Interviewer: The target is a DUF1508 domain-containing protein: MLPIEEGINMAGKFEIYKDKKGEFRFRLKASNGQIILASEGYKTKQSCNNGITSVMKNAGSEKSFVTKETKTGSRFNMISRNKQVIGTSQTYKSKASRNNGIASVGRNAPGAKIDDTTA

The starting design is a 70-residue minibinder: DEEEEDRAVAYLNALFQFGSEPRPSPEEGRRRMRALRAEARRVGLSKRDILEYLQDRGFEDAVEWLRAVQ

Predicted complex (target, then binder):
Amino acid sequence: MLPIEEGINMAGKFEIYKDKKGEFRFRLKASNGQIILASEGYKTKQSCNNGITSVMKNAGSEKSFVTKETKTGSRFNMISRNKQVIGTSQTYKSKASRNNGIASVGRNAPGAKIDDTTA
Amino acid sequence: DEEEEDRAVAYLNALFQFGSEPRPSPEEGRRRMRALRAEARRVGLSKRDILEYLQDRGFEDAVEWLRAVQ
């Protein structure tokens, strides 16, 4: 019998950190510990938190994702309602695994706790 | 060819994990990037390929570390 609470957690975690320029960034970590979405830099913590809120609210909508095919594989960006990129994905070897990655954002972002390491 | 693609994707995902992590010091960042550069040759990726990957994702700290290593 698997330890349900320890080995399986459907909600992920957002982590806020500062980059070298002092800008705020977040990353979404899936319940299995993998980083599945990484943001760009925000000049303020408020803007960074707004980005996190946007991911939480829109992760279930296919319109929030723009897919890209590159020579190195498949990937996606998550976009805000005003079409600004709010996060980018890792690399997937197929469109199917990329689509599973999009679904993973939808499972992990709603209800995720926020770990603000800059506080 | 498929096995080469799989290794390249696995490498790029390790690079993604590295580029999206905070680092405790610039020296550690450069050390880990040097190790990642050494592995890139095995998967057929040049310094330019790695740079483009990191820049495309806005991983500015990692770009700086890459420029500091050979």
């Amino acid at each position: 019998m698997l330890p349900i609470e320890e080995g399986i957690n459907m909600a992920g975690k957002f982590e806020i950190y500062k980059d070298k320029k002092g800008e705020f960034r977040f990353r979404l970590k899936a319940s299995n510990g993998q980083i599945i979405l990484a943001s760009e830099g925000y000049k303020t913590k408020q803007s960074c938190n707004n980005g996190i809120t946007s991911v939480m609210k829109n992760a279930g909508s296919e319109k929030s994702f723009v897919t890209k095919e590159t020579k190195t594989g498949s990937r996606f960006n998550m976009i805000s309602r005003n079409k600004q990129v709010i996060g980018t994905s890792q690399t997937y070897k197929s469109k199917a695994s990329r689509n599973n990655g999009i679904a993973s954002v939808g499972r992990n972002a709603p209800g995720a706790k926020i770990d603000d390491t800059t506080a | 060819d498929e096995e080469e693609e799989d290794r390249a994707v696995a490498y790029l995902n390790a690079l993604f994990q590295f580029g999206s992590e905070p680092r405790p010091s610039p020296e550690e960042g450069r050390r880990r990037m040097r190790a990642l550069r050494a592995e890139a040759r095995r998967v057929g990726l040049s310094k330019r390929d790695i740079l483009e990957y990191l820049q495309d994702r806005g991983f500015e700290d990692a770009v700086e570390w890459l420029r500091a290593v050979q």

How does it sit?

Designer: All the structures and binding outcomes here come from a predictive model, not from measurement. On binder helix 1, F16 rests against target I35, A38, S89 and Q90, and N13 hydrogen-bonds to the backbone of target T91. On helix 3, Y53 bonds to target T91 and R57 to the backbone of target S89. Acidic residues on helix 4 meet the target's loop lysines K20 and K21. This design is our first baseline.

Interviewer: What does E5Q+F59M+D61M do?

Designer: It scores far below the baseline, with no reliable pose. Binder E5 has no steady partner, but F59 lies against target A38, and D61 bonds to the backbone of target K20. Flexible methionines may replace the ring and the carboxylate poorly, though their effects can't be separated.

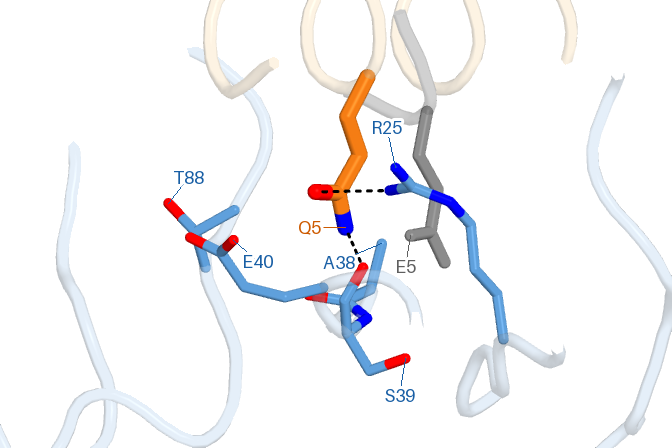
E5Q, with the old binder overlaid on the new pose, the old side chain gray, the new one orange, and target residues including R25, A38 and E40 blue. These views use one predicted model apiece and draw its polar contacts as dashes; the discussion ignores those that don't recur across predictions.

Interviewer: And F16I+Q17E+E21Q?

Designer: Predicted binding is sharply reduced, and the placement becomes uncertain. Isoleucine probably can't cover the patch under binder F16's broad ring. Q17E also puts a charge where the binder meets hydrophobic target I35. Binder E21 only grazes target R27, so it has little contact to lose.

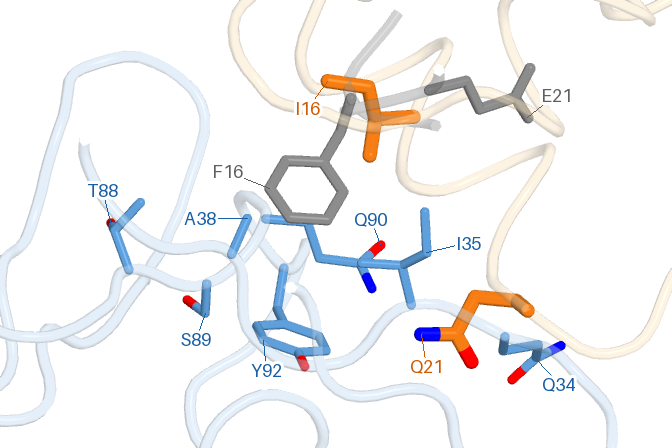
F16I and E21Q, with target I35, A38, S89 and Q90.

Interviewer: How does N13L+D56E fare?

Designer: It scores far below the baseline and finds no convincing position. Leucine's side chain can't reproduce binder N13's hydrogen bond to target T91. D56E keeps the charge that pairs with target R75 but lengthens its reach, so either mutation could contribute.

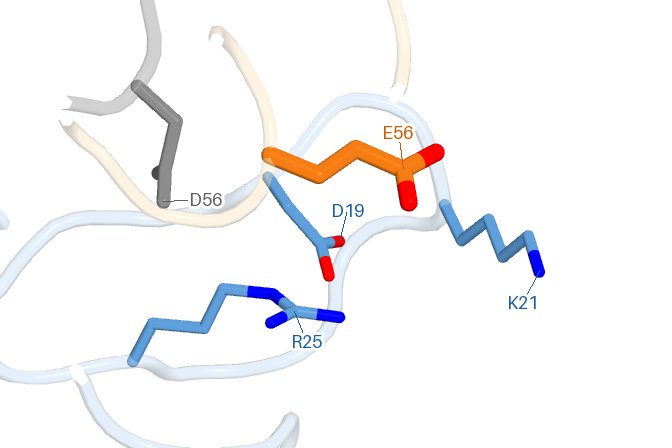
D56E, with the old binder overlaid on the new pose, and target D19, K21 and R25.

Interviewer: What about Q17Y+S20D+D56V?

Designer: Predicted binding is greatly reduced, leaving no trustworthy contacts. Tyrosine may crowd target I35, and valine can't form the salt bridge with target R75. S20D adds charge at the end of helix 1, where the binder's backbone bonds to target R27.

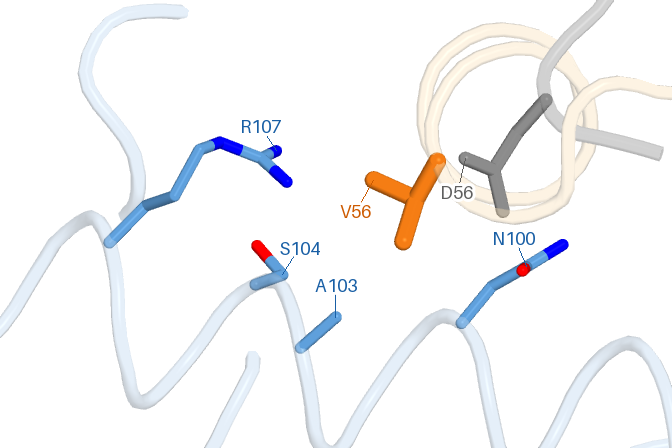
D56V, with the old binder overlaid on the new pose, and target N100, A103, S104 and R107.

Interviewer: What happens with S20A+E21Q?

Designer: This mutant scores far above the baseline and replaces it. Binder A20 keeps the backbone bond to target R27 and now also touches target I35. Alanine favors helices, and its methyl group suits a hydrophobic neighbor, which may explain the gain. In the following binder loop, neutral Q21 brushes target Y17, R27 and I35. Neither mutation can take sole credit.

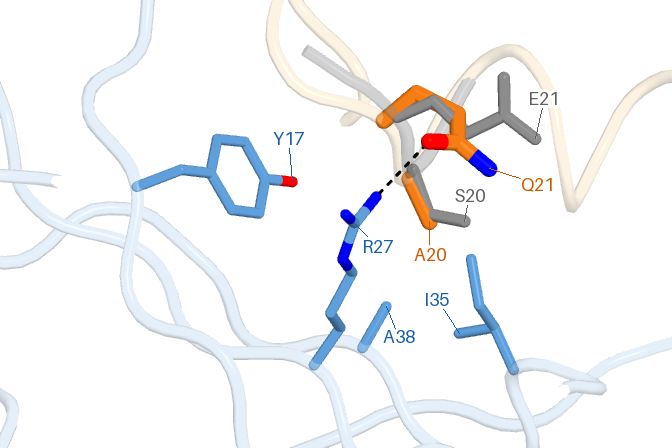
S20A+E21Q, with target Y17, R27, I35 and A38.

Interviewer: From there, what does Q17G+Q21E+R23D give?

Designer: Much reduced predicted binding, with no settled pose. In the baseline, binder Q17 lies against target I35 and bonds to its backbone. Glycine removes that side chain and may loosen the helix. The other mutations make the binder loop more acidic, undoing E21Q and replacing the arginine that touches target K20.

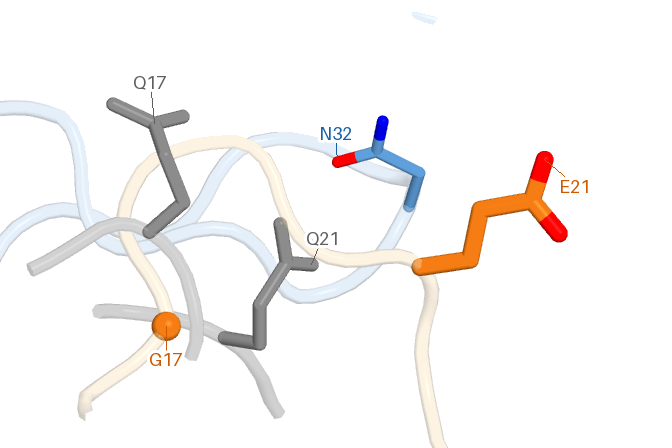
Q17G and Q21E, with the old binder overlaid on the new pose, and target N32.

Interviewer: And L12S+P22Y+G58N?

Designer: It scores below the baseline. The smaller S12 keeps target T91 but loses T72, and binder Y22 keeps target Y17 but loses R27. Binder N58 retains the backbone bond to target R25 and reaches target E40, while D56 gains a salt bridge with target K68. The lost packing seems to outweigh those additions.

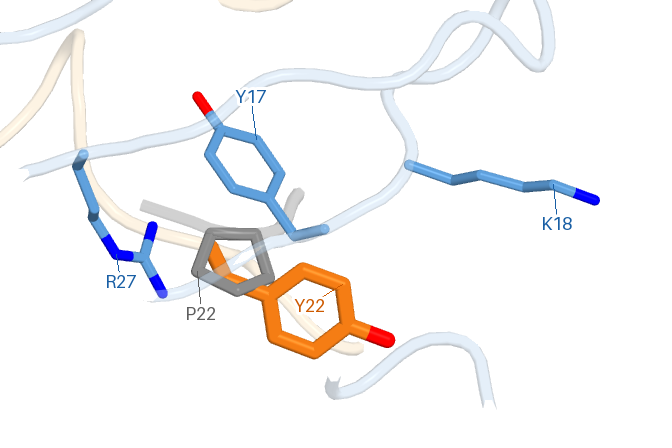
P22Y, with target Y17, K18 and R27.

Interviewer: How does L12G+Q17M+D56L compare?

Designer: It scores far below the baseline and can't be placed reliably. Glycine removes the helix 1 side chain that covers target T72 and T91, and methionine lacks glutamine's amide for bonding to the backbone of target I35. Binder D56 only skims target R75 in this baseline, so the cost of leucine there is less clear.

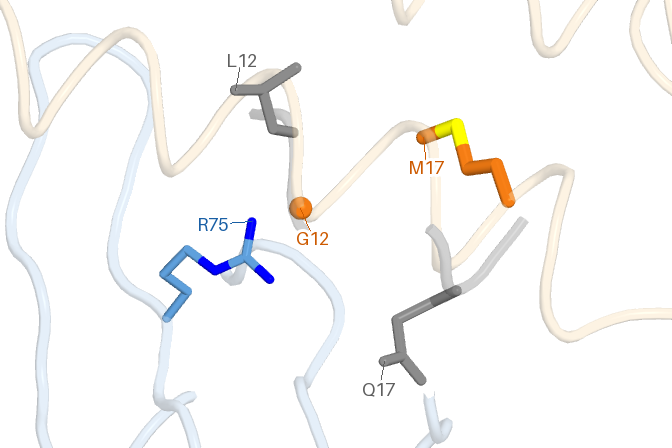
Q17M and L12G, with the old binder overlaid on the new pose, and target R75.

Interviewer: What comes of Q21I+Y53S?

Designer: Predicted binding is strongly reduced, and the pose is doubtful. Serine has a hydroxyl but is probably too short to reach target T91 as binder Y53 does. Isoleucine also puts a branched, nonpolar group in a loop that lightly touches the target.

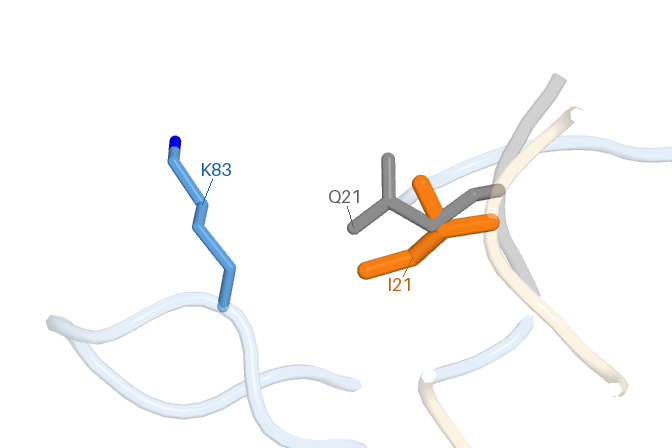
Q21I, with the old binder overlaid on the new pose, and target K83.

Interviewer: And A20K+D61H?

Designer: That mutant scores far below the baseline, with no dependable placement. Binder A20 sits by target I35 and R27, where a long, positive lysine could be both crowded and repelled. Histidine gives up binder D61's negative charge beside target K20.

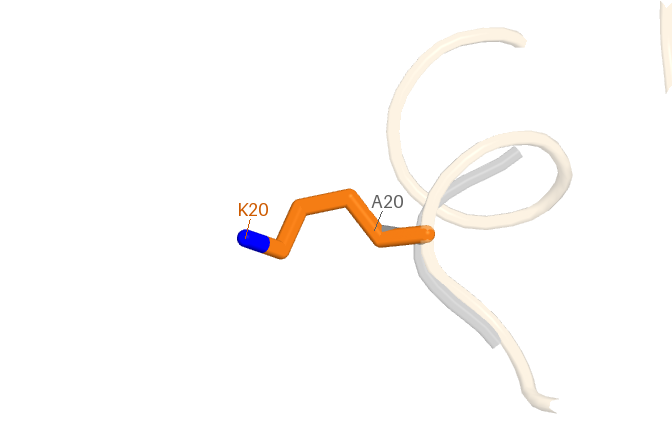
A20K, with the old binder overlaid on the new pose.

Interviewer: What does E5Q+E60D do?

Designer: Predicted binding is essentially unchanged, so the baseline stays. Binder position 5 grazes target K93 either way. The shorter D60 keeps the salt bridge with target K21 but loses the one with R25, and binder V9 slips off target T91. Those two contacts appear dispensable here.

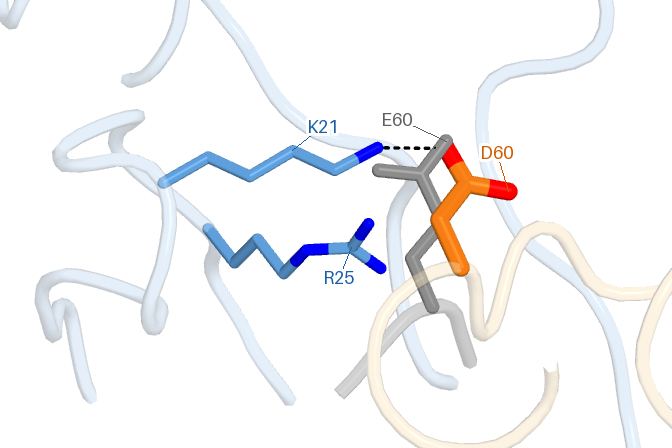
E60D, with target K21 and R25.

Interviewer: How about N13Y+E60D?

Designer: It scores far below the baseline and has no credible pose. Since E60D is tolerated in the previous mutant, N13Y is the likely cause. Binder N13 fits against target Q90 and T91 and bonds to the latter's backbone, a spacing that a bulky ring probably can't match.

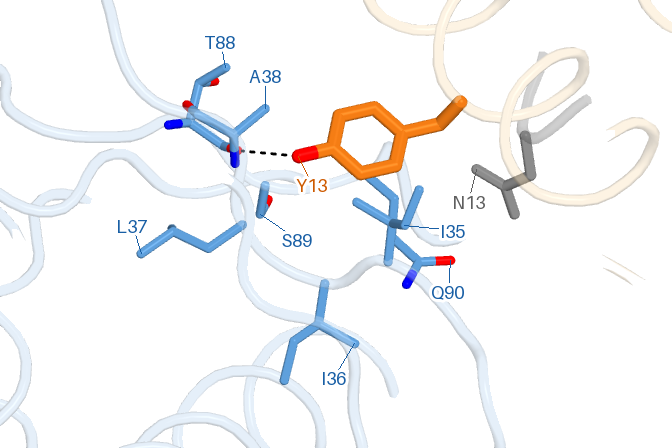
N13Y, with target I35, A38, S89 and Q90.

Interviewer: And Y53R+E60I?

Designer: Predicted binding is heavily reduced, with the pose unresolved. Arginine replaces the tyrosine bonded to target T91, and isoleucine can't pair with target K21 or R25. Both make the binder more positive, which may suit this lysine- and arginine-rich site poorly.

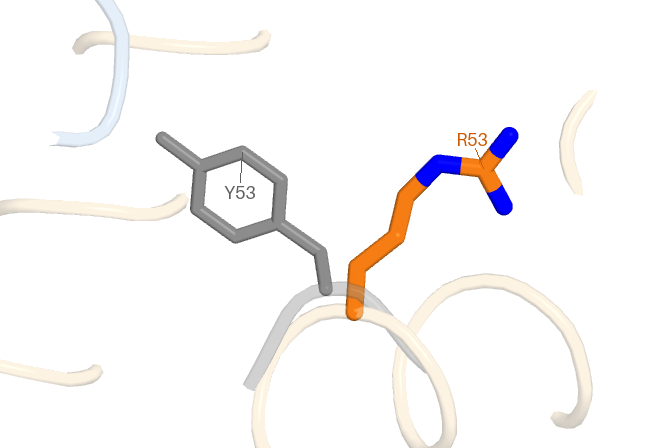
Y53R, with the old binder overlaid on the new pose.

Interviewer: Where does L12Y+Y53F+E60L score?

Designer: Far below the baseline, though it still docks. Binder Y12 touches target T72 but no longer T91, and F53, lacking the hydroxyl, loses the hydrogen bond to T91. Binder L60 leans on target K21 with no salt bridges, and N13 loses its packing against target Q90. The cost may be spread over several of these losses.

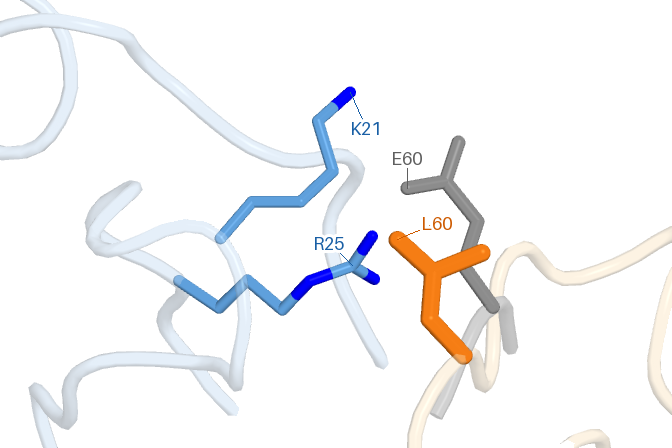
E60L, with target K21 and R25.

Interviewer: What about A8I+R23A?

Designer: Predicted binding is improved, and this becomes the baseline. The contacts don't explain why. Position 8 on helix 1 has no steady partner before or after, and loop residue A23 touches target K20 as the arginine does, while binder V9 loses target T91. Removing a positive charge near target K20 might help, but that is an inference.

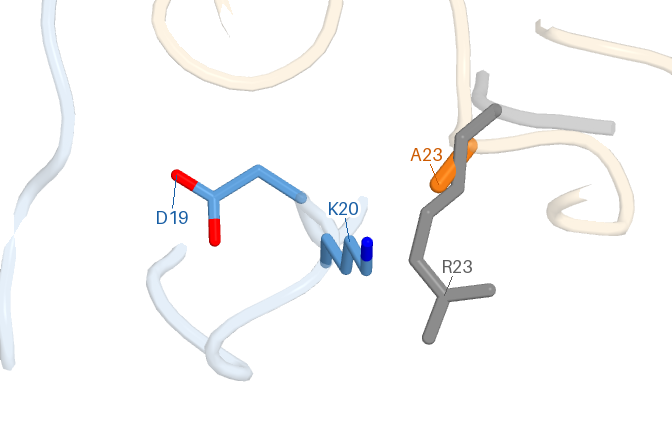
R23A, with target D19 and K20.

Interviewer: How does I8L+Q21N+D61E fare?

Designer: It scores far below the baseline. Binder L8 still has no steady contact, and N21 gains a hydrogen bond and packing with target R27. However, the longer E61 loses the bond to the backbone of target K20. Binder A23 also leaves that lysine, and E60 loses target R25. This suggests that side-chain length matters at position 61 even when charge is kept.

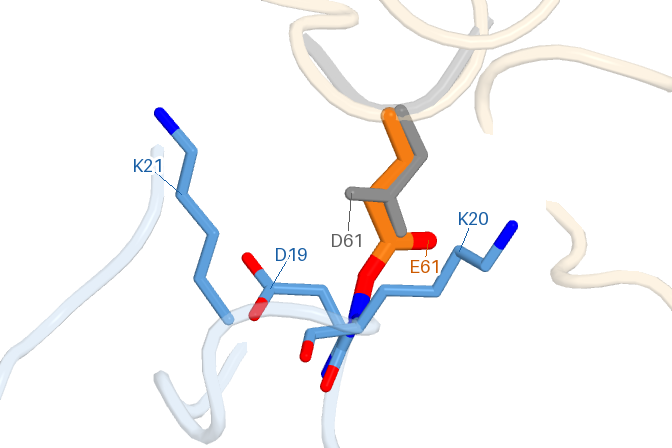
D61E, with target D19, K20 and K21.

Interviewer: And V9I+G58R+W65Y?

Designer: It scores above the baseline, and all three mutations carry forward. Binder I9 rests on target K93, as valine does. Loop residue R58 keeps the backbone bond to target R25 and adds packing and a salt bridge with target E40. On helix 4, Y65 meets target K20, whereas tryptophan has no steady contact.

Elsewhere, binder Q21 settles against target R27 and I35, and A20's backbone bond shifts from target R27 to Y17. Binder N13 and A23 lose packing on target T91 and K20, respectively. The new charge pair and tyrosine contact are plausible contributors, but neither is isolated.

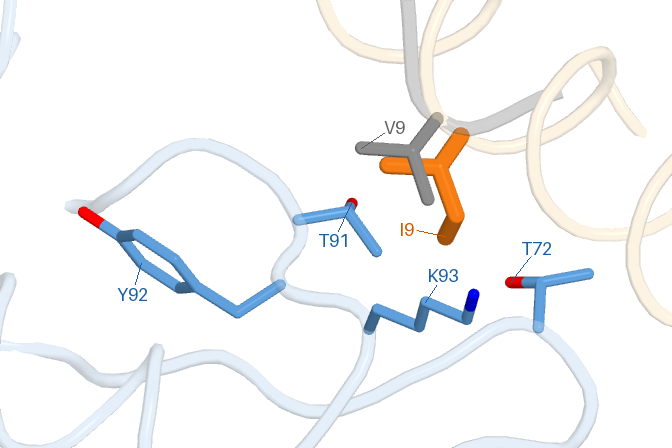
V9I, with target T72, T91, Y92 and K93.

Interviewer: What does A35Q+Y53R+R57L give?

Designer: Predicted binding is greatly reduced, and no clear pose emerges. Binder A35 on helix 2 has no steady contact, so suspicion falls on helix 3. It loses the tyrosine bonded to target T91, along with the arginine that lies against target R75 and T88 and bonds to the backbone of S89.

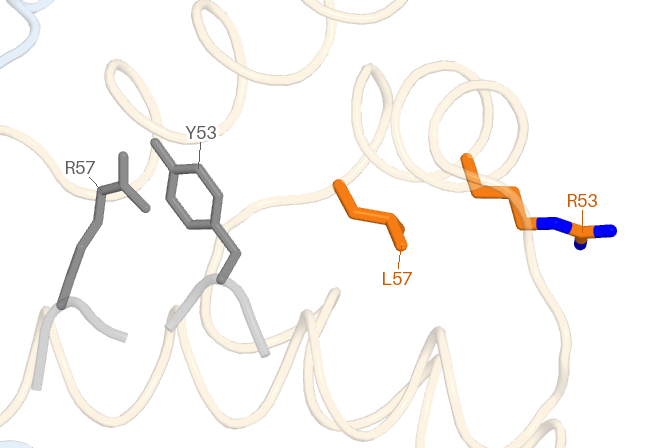
R57L and Y53R, with the old binder overlaid on the new pose.

Interviewer: And K47R+Y53R+R57L?

Designer: This also scores far below the baseline, without a reliable placement. K47R is a conservative helix 3 mutation at a position with no steady contact, which points to the shared pair. Binder R57 sits near a like charge, target R75, but its contacts may be worth that repulsion. Its role can't be separated from Y53's.

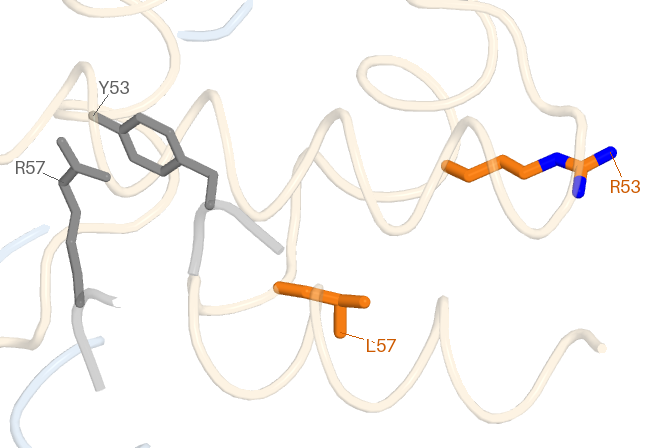
R57L and Y53R, with the old binder superimposed on this mutant's pose.

Interviewer: Which design is best overall?

Designer: The one carrying A8I+V9I+S20A+E21Q+R23A+G58R+W65Y, which scores far above the start and has a confidently predicted interface: DEEEEDRIIAYLNALFQFGAQPAPSPEEGRRRMRALRAEARRVGLSKRDILEYLQDRRFEDAVEYLRAVQ

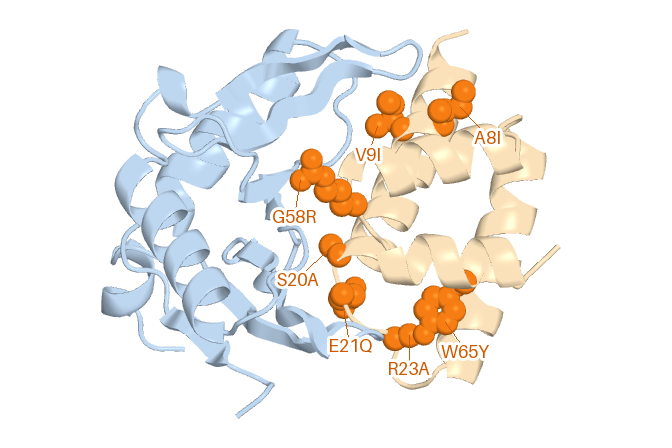
The final complex, with the target pale blue, the binder pale orange, and side chains that differ from the start as orange spheres.

Interviewer: What does this target want from a binder?

Designer: The mutations come in groups, so single-position preferences are inferences. On helix 1, the predictions favor leucine at 12 against target T72 and T91, a compact amide at 13 for the backbone of T91, and an aromatic ring at 16 over target I35 and A38. Around target I35, they favor glutamine at binder 17, a small alanine at 20 and neutral glutamine at 21.

On helix 3, they favor Y53 and R57, hydrogen-bonded to target T91 and S89. Beyond it, they favor arginine at 58 facing target E40, phenylalanine at 59 on target A38, either acid at 60 for target K21, and aspartate at 61 with tyrosine at 65 beside target K20.

They disfavor glycine at helix 1's contact positions, bulk at 13, charge at 20, and replacing hydrogen-bonding or acidic contact residues with nonpolar ones. The mutants with improved predicted binding all keep the central side chains and adjust the positions around them.